Client: Which surface of the target does this minibinder cover? The target is the response regulatory domain of the hybrid signal transduction protein DokA from Dictyostelium discoideum.

Target sequence: YILVAEDNDINIKVVVRQLEKLGYTAIVGINGLKALEIIGSFPICLILLDCQMPQMDGFTCSTILRQIEPTGQRIPIIAMTANDSKDRCFEVGMDDYLSKPVRVDRLQKTLSDWI

Starting binder, 71 residues: QPEPKVYLTEGEKERLLRDAKRYLDEMAKILPERKDKYDSAFEEAEGFAKNDDTSFYTLVKVIRKQLERLQ

The two are predicted to dock like this:
């Protein structure tokens, strides 16, 4: 149910384990284009979106999703960022952010706010 | 596993751009309130066609799949 868009294998494993401990099922996209394909194929309720990815970064991915999404099916997008990019995150249609490294208590709080 | 790289001729790019426009126009018939967003999505596709064949090809596929979901 939760899409994790992240290209780093170690970060993927950490976030997926945290989500599983919190009782969520994760689906992984290794870049922004894969994330967009997954959204079309699976019932995604929330996206954890890394801002820095190869081929298509998280900012571009969010921009495209907000353009092509069906009316009434706005999926919450939570940025995962290593720096203070929050103004740009909201500008491109993301809804919230988590600072990297992602802590499980912050992840749980953020997920409760948006699910 | 990284996506295989895609290399497109200019003719293939022109055909895929026409396809993307057609798909987005059909989506706008179904959801007229999103026409401005679909027009912006076409502009993004045009940008990828100039710079990144793999991303362009994938984006056209994603757009087609979104149309299929609406139908």

Consultant: It covers two helices and their adjoining loops, where hydrophobic side chains lie among polar and charged ones. All structures and outcomes here come from prediction rather than experiment. Each mutant is made from and compared with the working design, the best so far.

Client: Take S55->D/L59->E in binder helix 3. S55 grazes target L33 and Q55, while L59 rests against target I64.

Consultant: This mutant is expected to be a much weaker binder, and has no reliable pose. A charge beside hydrophobic I64 is a plausible cause, though the edits aren't separated.

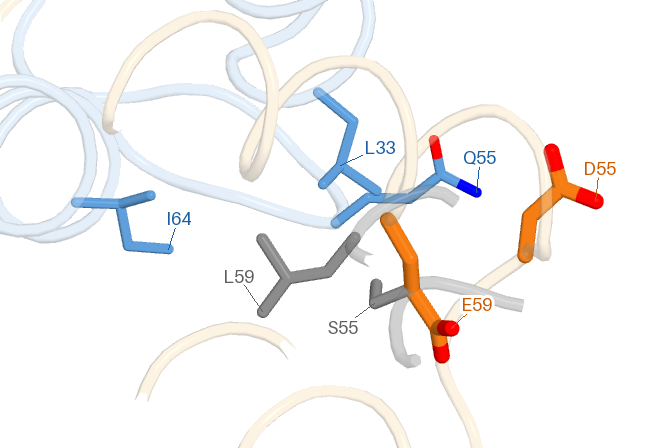
L59->E/S55->D overlaid on the earlier pose near target L33, Q55 and I64, with old side chains gray, new ones orange and target residues blue. Each close-up shows one of several predicted models, with close polar atoms joined by dashes; the text goes by what most predictions agree on, which may be fewer bonds.

Client: What about E3->N? This binder loop glutamate forms a salt bridge with target K34 but also lies near the like charge of target E37.

Consultant: The edit is expected to reduce affinity. The binder's placement becomes uncertain; in this setting, the salt bridge may outweigh the repulsion.

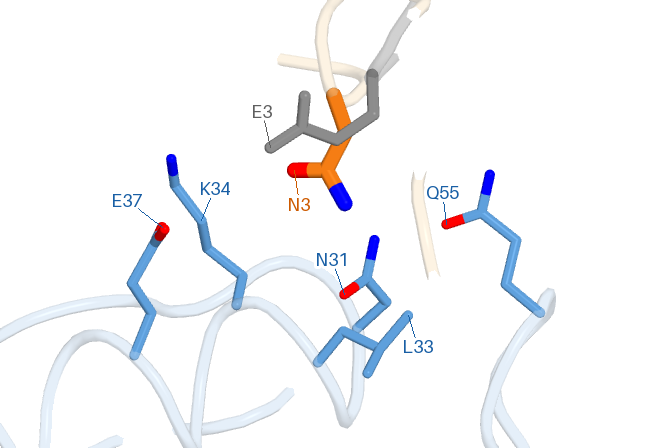
E3->N among target N31, L33, K34, E37 and Q55.

Client: And K37->G in binder helix 2, where lysine leans on target Q67?

Consultant: That is a poorer predicted binder, without a dependable pose. Glycine removes the contacting side chain and probably loosens the helix.

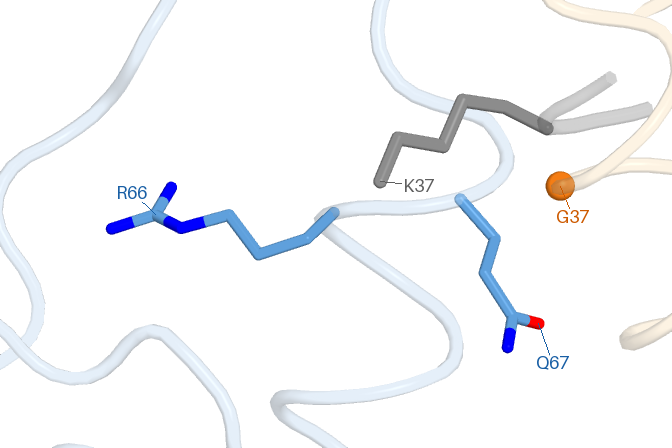
K37->G beside target R66 and Q67.

Client: M27->Y/T58->I changes a helix 1 residue that skims target I68 and a helix 3 residue lying against target L33 and E37.

Consultant: The pair is expected to reduce affinity sharply. No clear pose emerges. Either larger side chain might crowd its surroundings.

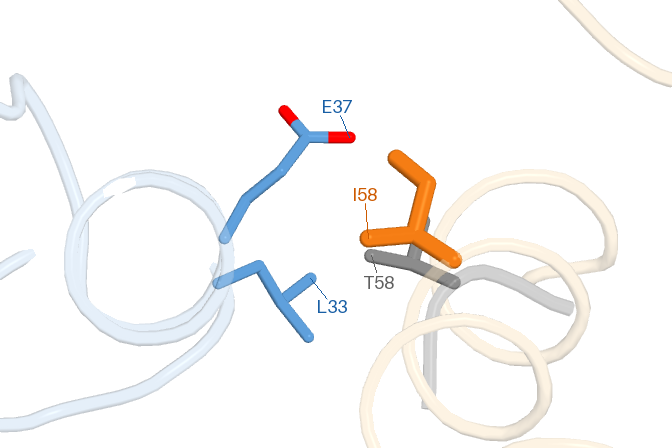
T58->I beside target L33 and E37.

Client: How about R34->M/T58->Q? Binder loop residue R34 hydrogen-bonds to the backbone of target R66, Q67 and E69; T58 meets target L33 and E37.

Consultant: It is a far poorer predicted binder that cannot be placed reliably. Methionine cannot donate arginine's side-chain hydrogen bonds, a likely cost, although the glutamine may contribute.

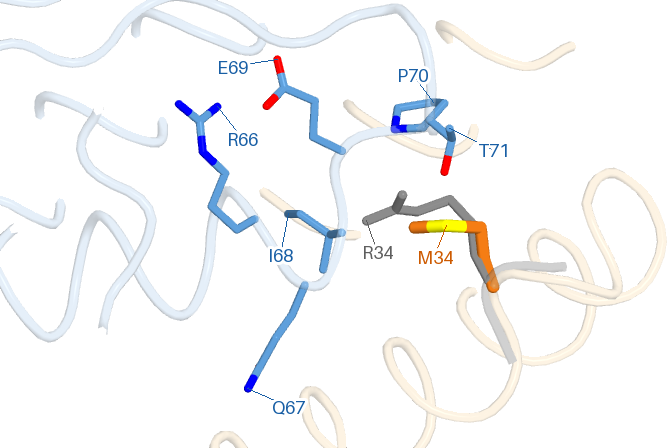
R34->M along target R66 through T71.

Client: L31->D puts a charge in that binder loop, where leucine touches target P70.

Consultant: This is expected to enhance affinity, and the mutant becomes the working design. D31 hydrogen-bonds to the backbone and side chain of target T71, while binder R34 gains a salt bridge with target E69. These gains apparently outweigh the lost hydrogen bonds from binder E33 and K65 to target T71 and S41.

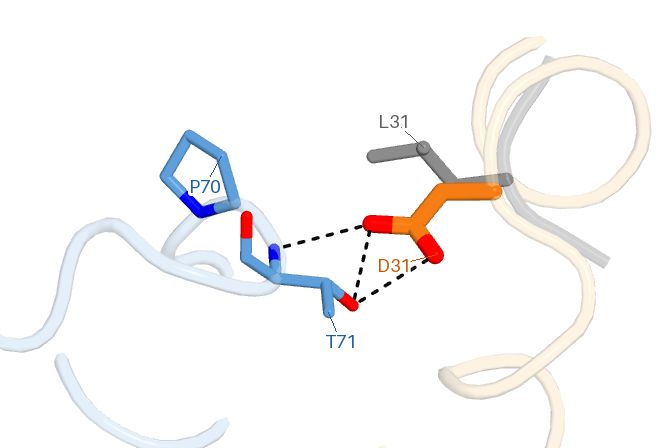
L31->D beside target P70 and T71.

Client: What does K37->Q do, given lysine's contact with target Q67?

Consultant: Predicted affinity is about the same, so lysine stays. Glutamine also lies against Q67, suggesting the charge is dispensable.

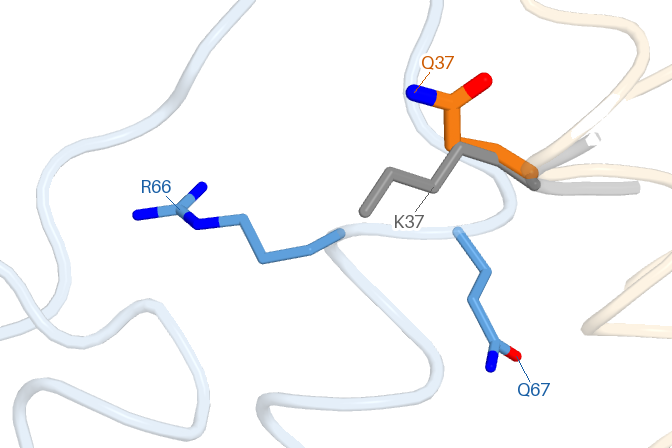
K37->Q beside target R66 and Q67.

Client: Consider F48->I/Q66->M. In helix 2, F48 contacts target M56; in helix 3, Q66 touches target I68 and hydrogen-bonds to its backbone.

Consultant: The mutant is expected to be a far weaker binder, with no trustworthy pose. Losing that hydrogen bond could matter, as could putting a beta-branched residue in the helix.

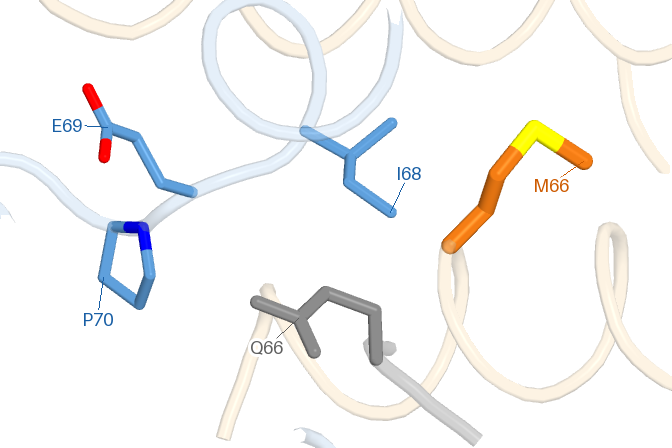
Q66->M overlaid on the earlier pose near target I68, E69 and P70.

Client: L59->F enlarges the binder's hydrophobic side chain facing target I64. How does it fare?

Consultant: It is a poorer predicted binder. Phenylalanine still reaches I64, but binder R34 loses its salt bridge, and binder Y38 and A41 leave target Q67. The ring may wedge the surfaces apart.

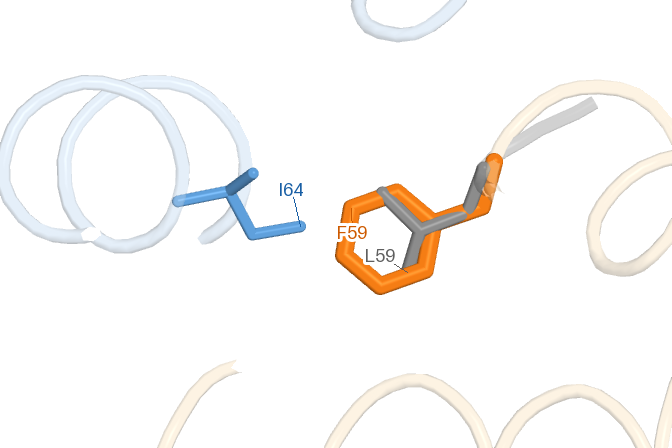
L59->F beside target I64.

Client: And R34->Y alone? Arginine now bonds to the backbone of target R66 and E69 and pairs with E69's charge.

Consultant: That edit is expected to reduce affinity greatly, leaving the pose unresolved. Tyrosine presumably cannot replace a positive group that donates hydrogen bonds in several directions.

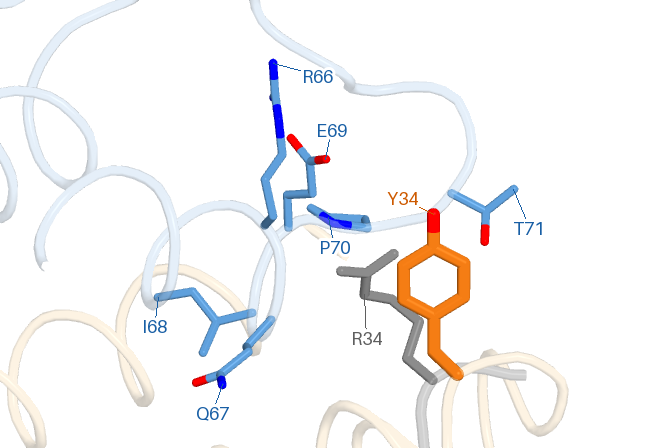
R34->Y along target R66 through T71.

Client: F48->L removes the binder's ring from target M56.

Consultant: Expected affinity hardly changes, and phenylalanine is retained. Leucine makes no persistent target contact, so the ring's packing seems to contribute little.

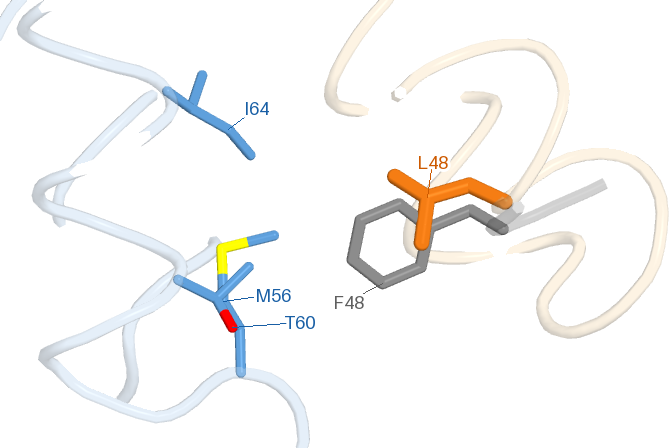
F48->L near target M56, T60 and I64.

Client: What of E44->T in binder helix 2? Glutamate only brushes target T63, I64 and Q67.

Consultant: This mutant is expected to be a much stronger binder and takes over as the working design. T44 nestles against target I64 and hydrogen-bonds to target Q67. Its methyl and hydroxyl likely suit this mixed surface better than a long, charged side chain.

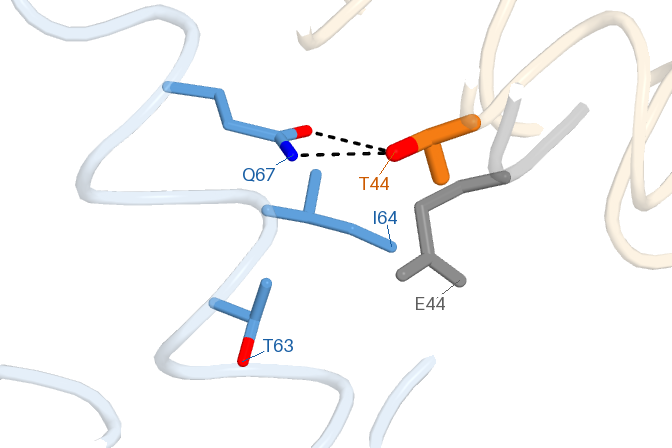
E44->T near target T63, I64 and Q67.

Client: In S40->E/T58->V, the helix 2 serine touches target Q67, and the threonine touches target L33 and E37.

Consultant: It is a comparable predicted binder, and neither edit is kept. Both replacements preserve those contacts, which may explain the tie.

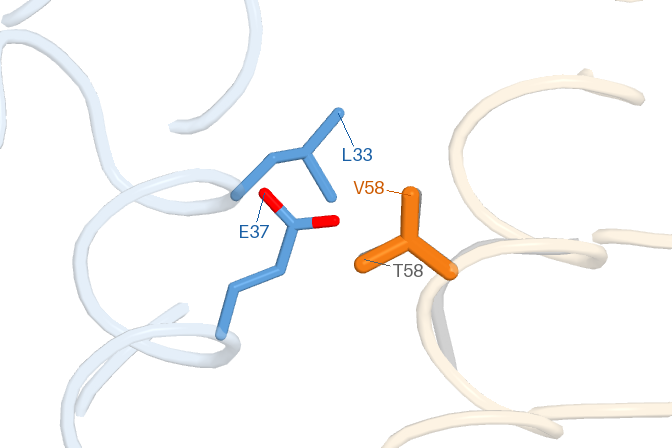
T58->V beside target L33 and E37.

Client: S55->K lengthens a binder residue that now scarcely reaches target L33 and M56.

Consultant: Predicted affinity stays level, so serine remains. Lysine lies against both and hydrogen-bonds to the backbone of target Q55. The contacts don't explain the lack of gain.

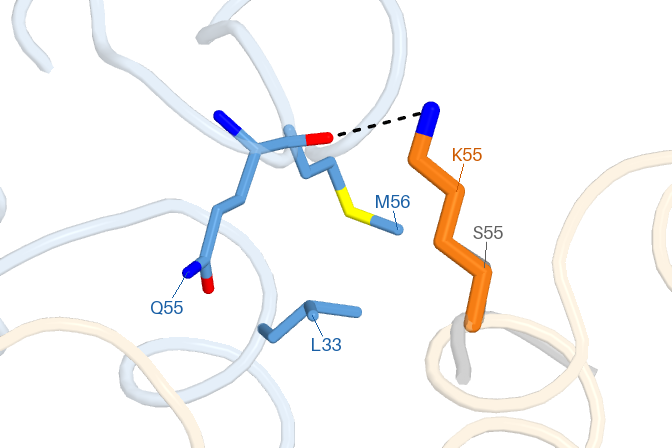
S55->K near target L33, Q55 and M56.

Client: And K37->N, shortening the side chain against target Q67?

Consultant: The mutant is expected to bind about equally well and is set aside. Asparagine keeps the contact, again suggesting that a neutral side chain suffices.

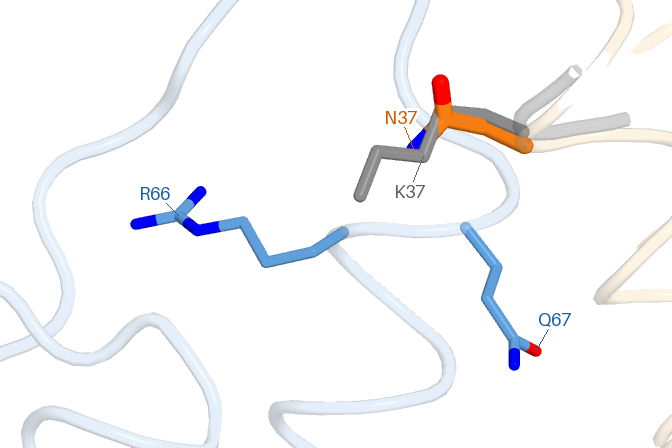
K37->N beside target R66 and Q67.

Client: What happens with D31->R/Y38->F? D31 hydrogen-bonds to target T71, and Y38 in helix 2 sits against target I68.

Consultant: Together they are expected to reduce affinity. Arginine merely grazes target P70, phenylalanine skims target Q67 and I68, and binder Q66 loses its bond to the target backbone. The missing T71 bonds are a likely factor, but neither edit is isolated.

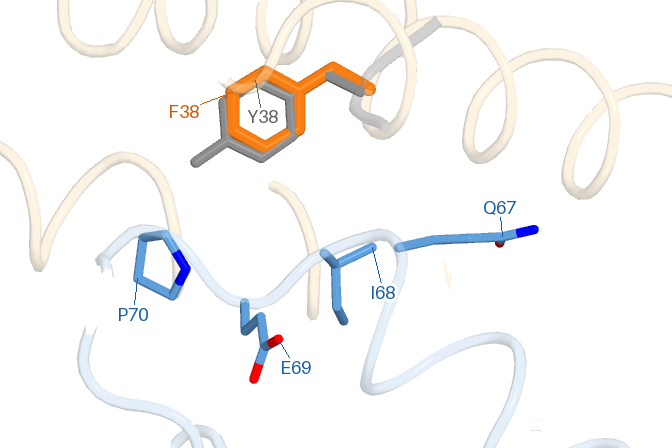
Y38->F near target Q67, I68, E69 and P70.

Client: R34->V puts a small branched residue where arginine engages the target backbone and the charge of target E69.

Consultant: That gives a far poorer predicted binder. Valine finds no lasting contact, and binder D31 loses its bonds to target T71, despite new contacts elsewhere. Arginine probably helps position the whole binder loop.

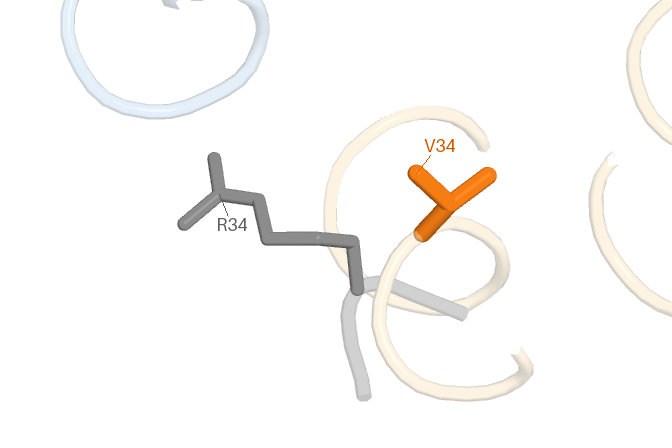
R34->V with the old binder overlaid on the new pose and no target residues drawn.

Client: How about E3->N/E33->Q? E3 now hydrogen-bonds to target N31, touches target Q55 and pairs with target K34. Binder loop residue E33 just brushes target T71.

Consultant: This is a better predicted binder, and both edits enter the working design. N3 hydrogen-bonds to target N31 and E37, contacts target L33 and K34, and bonds through its backbone to target Q55. Binder Q33 remains peripheral. A neutral amide may suit acidic E37, yet E3->N alone was expected to weaken the starting binder. The difference could lie in E33->Q or in the edits adopted since.

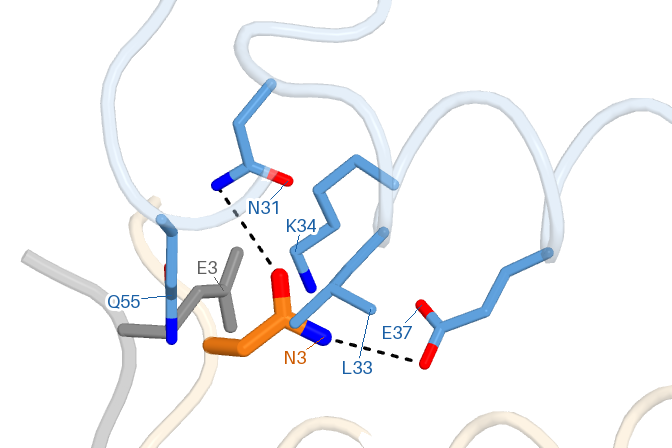
E3->N among target N31, L33, K34, E37 and Q55.

Client: And A41->L in binder helix 2, where alanine meets target Q67?

Consultant: Expected affinity is essentially unchanged, so alanine stays. Leucine also reaches target I68, but binder Q66 loses its hydrogen bond to that residue's backbone, perhaps cancelling the benefit.

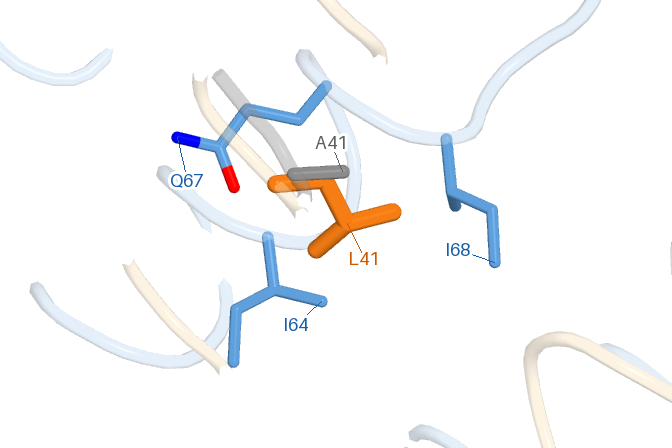
A41->L near target I64, Q67 and I68.

Client: Which design comes out best overall?

Consultant: The one carrying E3->N/L31->D/E33->Q/E44->T, which is expected to be a much stronger binder than the start and has a confidently modelled interface.

Its sequence: QPNPKVYLTEGEKERLLRDAKRYLDEMAKIDPQRKDKYDSAFETAEGFAKNDDTSFYTLVKVIRKQLERLQ

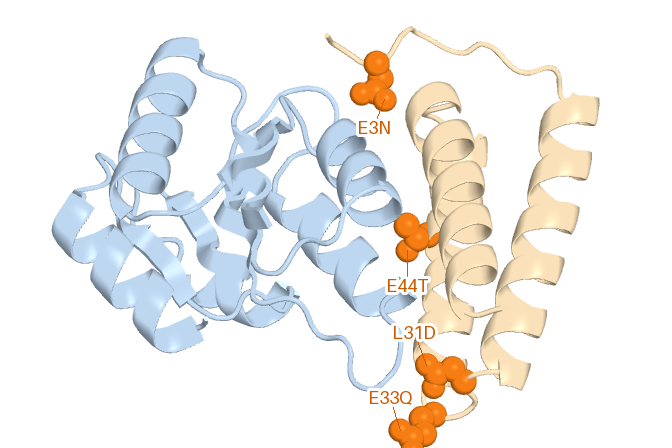
The final complex, with the target pale blue, the binder pale orange and side chains differing from the start as orange spheres.

Client: So what does this target want from a binder?

Consultant: The predictions favor polar partners for the target stretch from R66 to T71. On the binder, that means arginine at 34 for the target's backbone and E69, and aspartate at 31 for target T71. Glutamine at 66 may help too, though its role isn't isolated. They also favor threonine at 44, serving both target I64 and Q67, and leucine over phenylalanine at 59. With D31 and T44 present, asparagine at 3 paired with glutamine at 33 is preferred.

Binder positions 37, 41, 48 and 55 tolerate some substitutions, as do 40 and 58 when changed together, but extra contacts alone need not raise predicted affinity. The predictions argue against replacing binder R34, against glycine at 37, and against an aromatic ring at 59 or paired acidic residues at 55 and 59.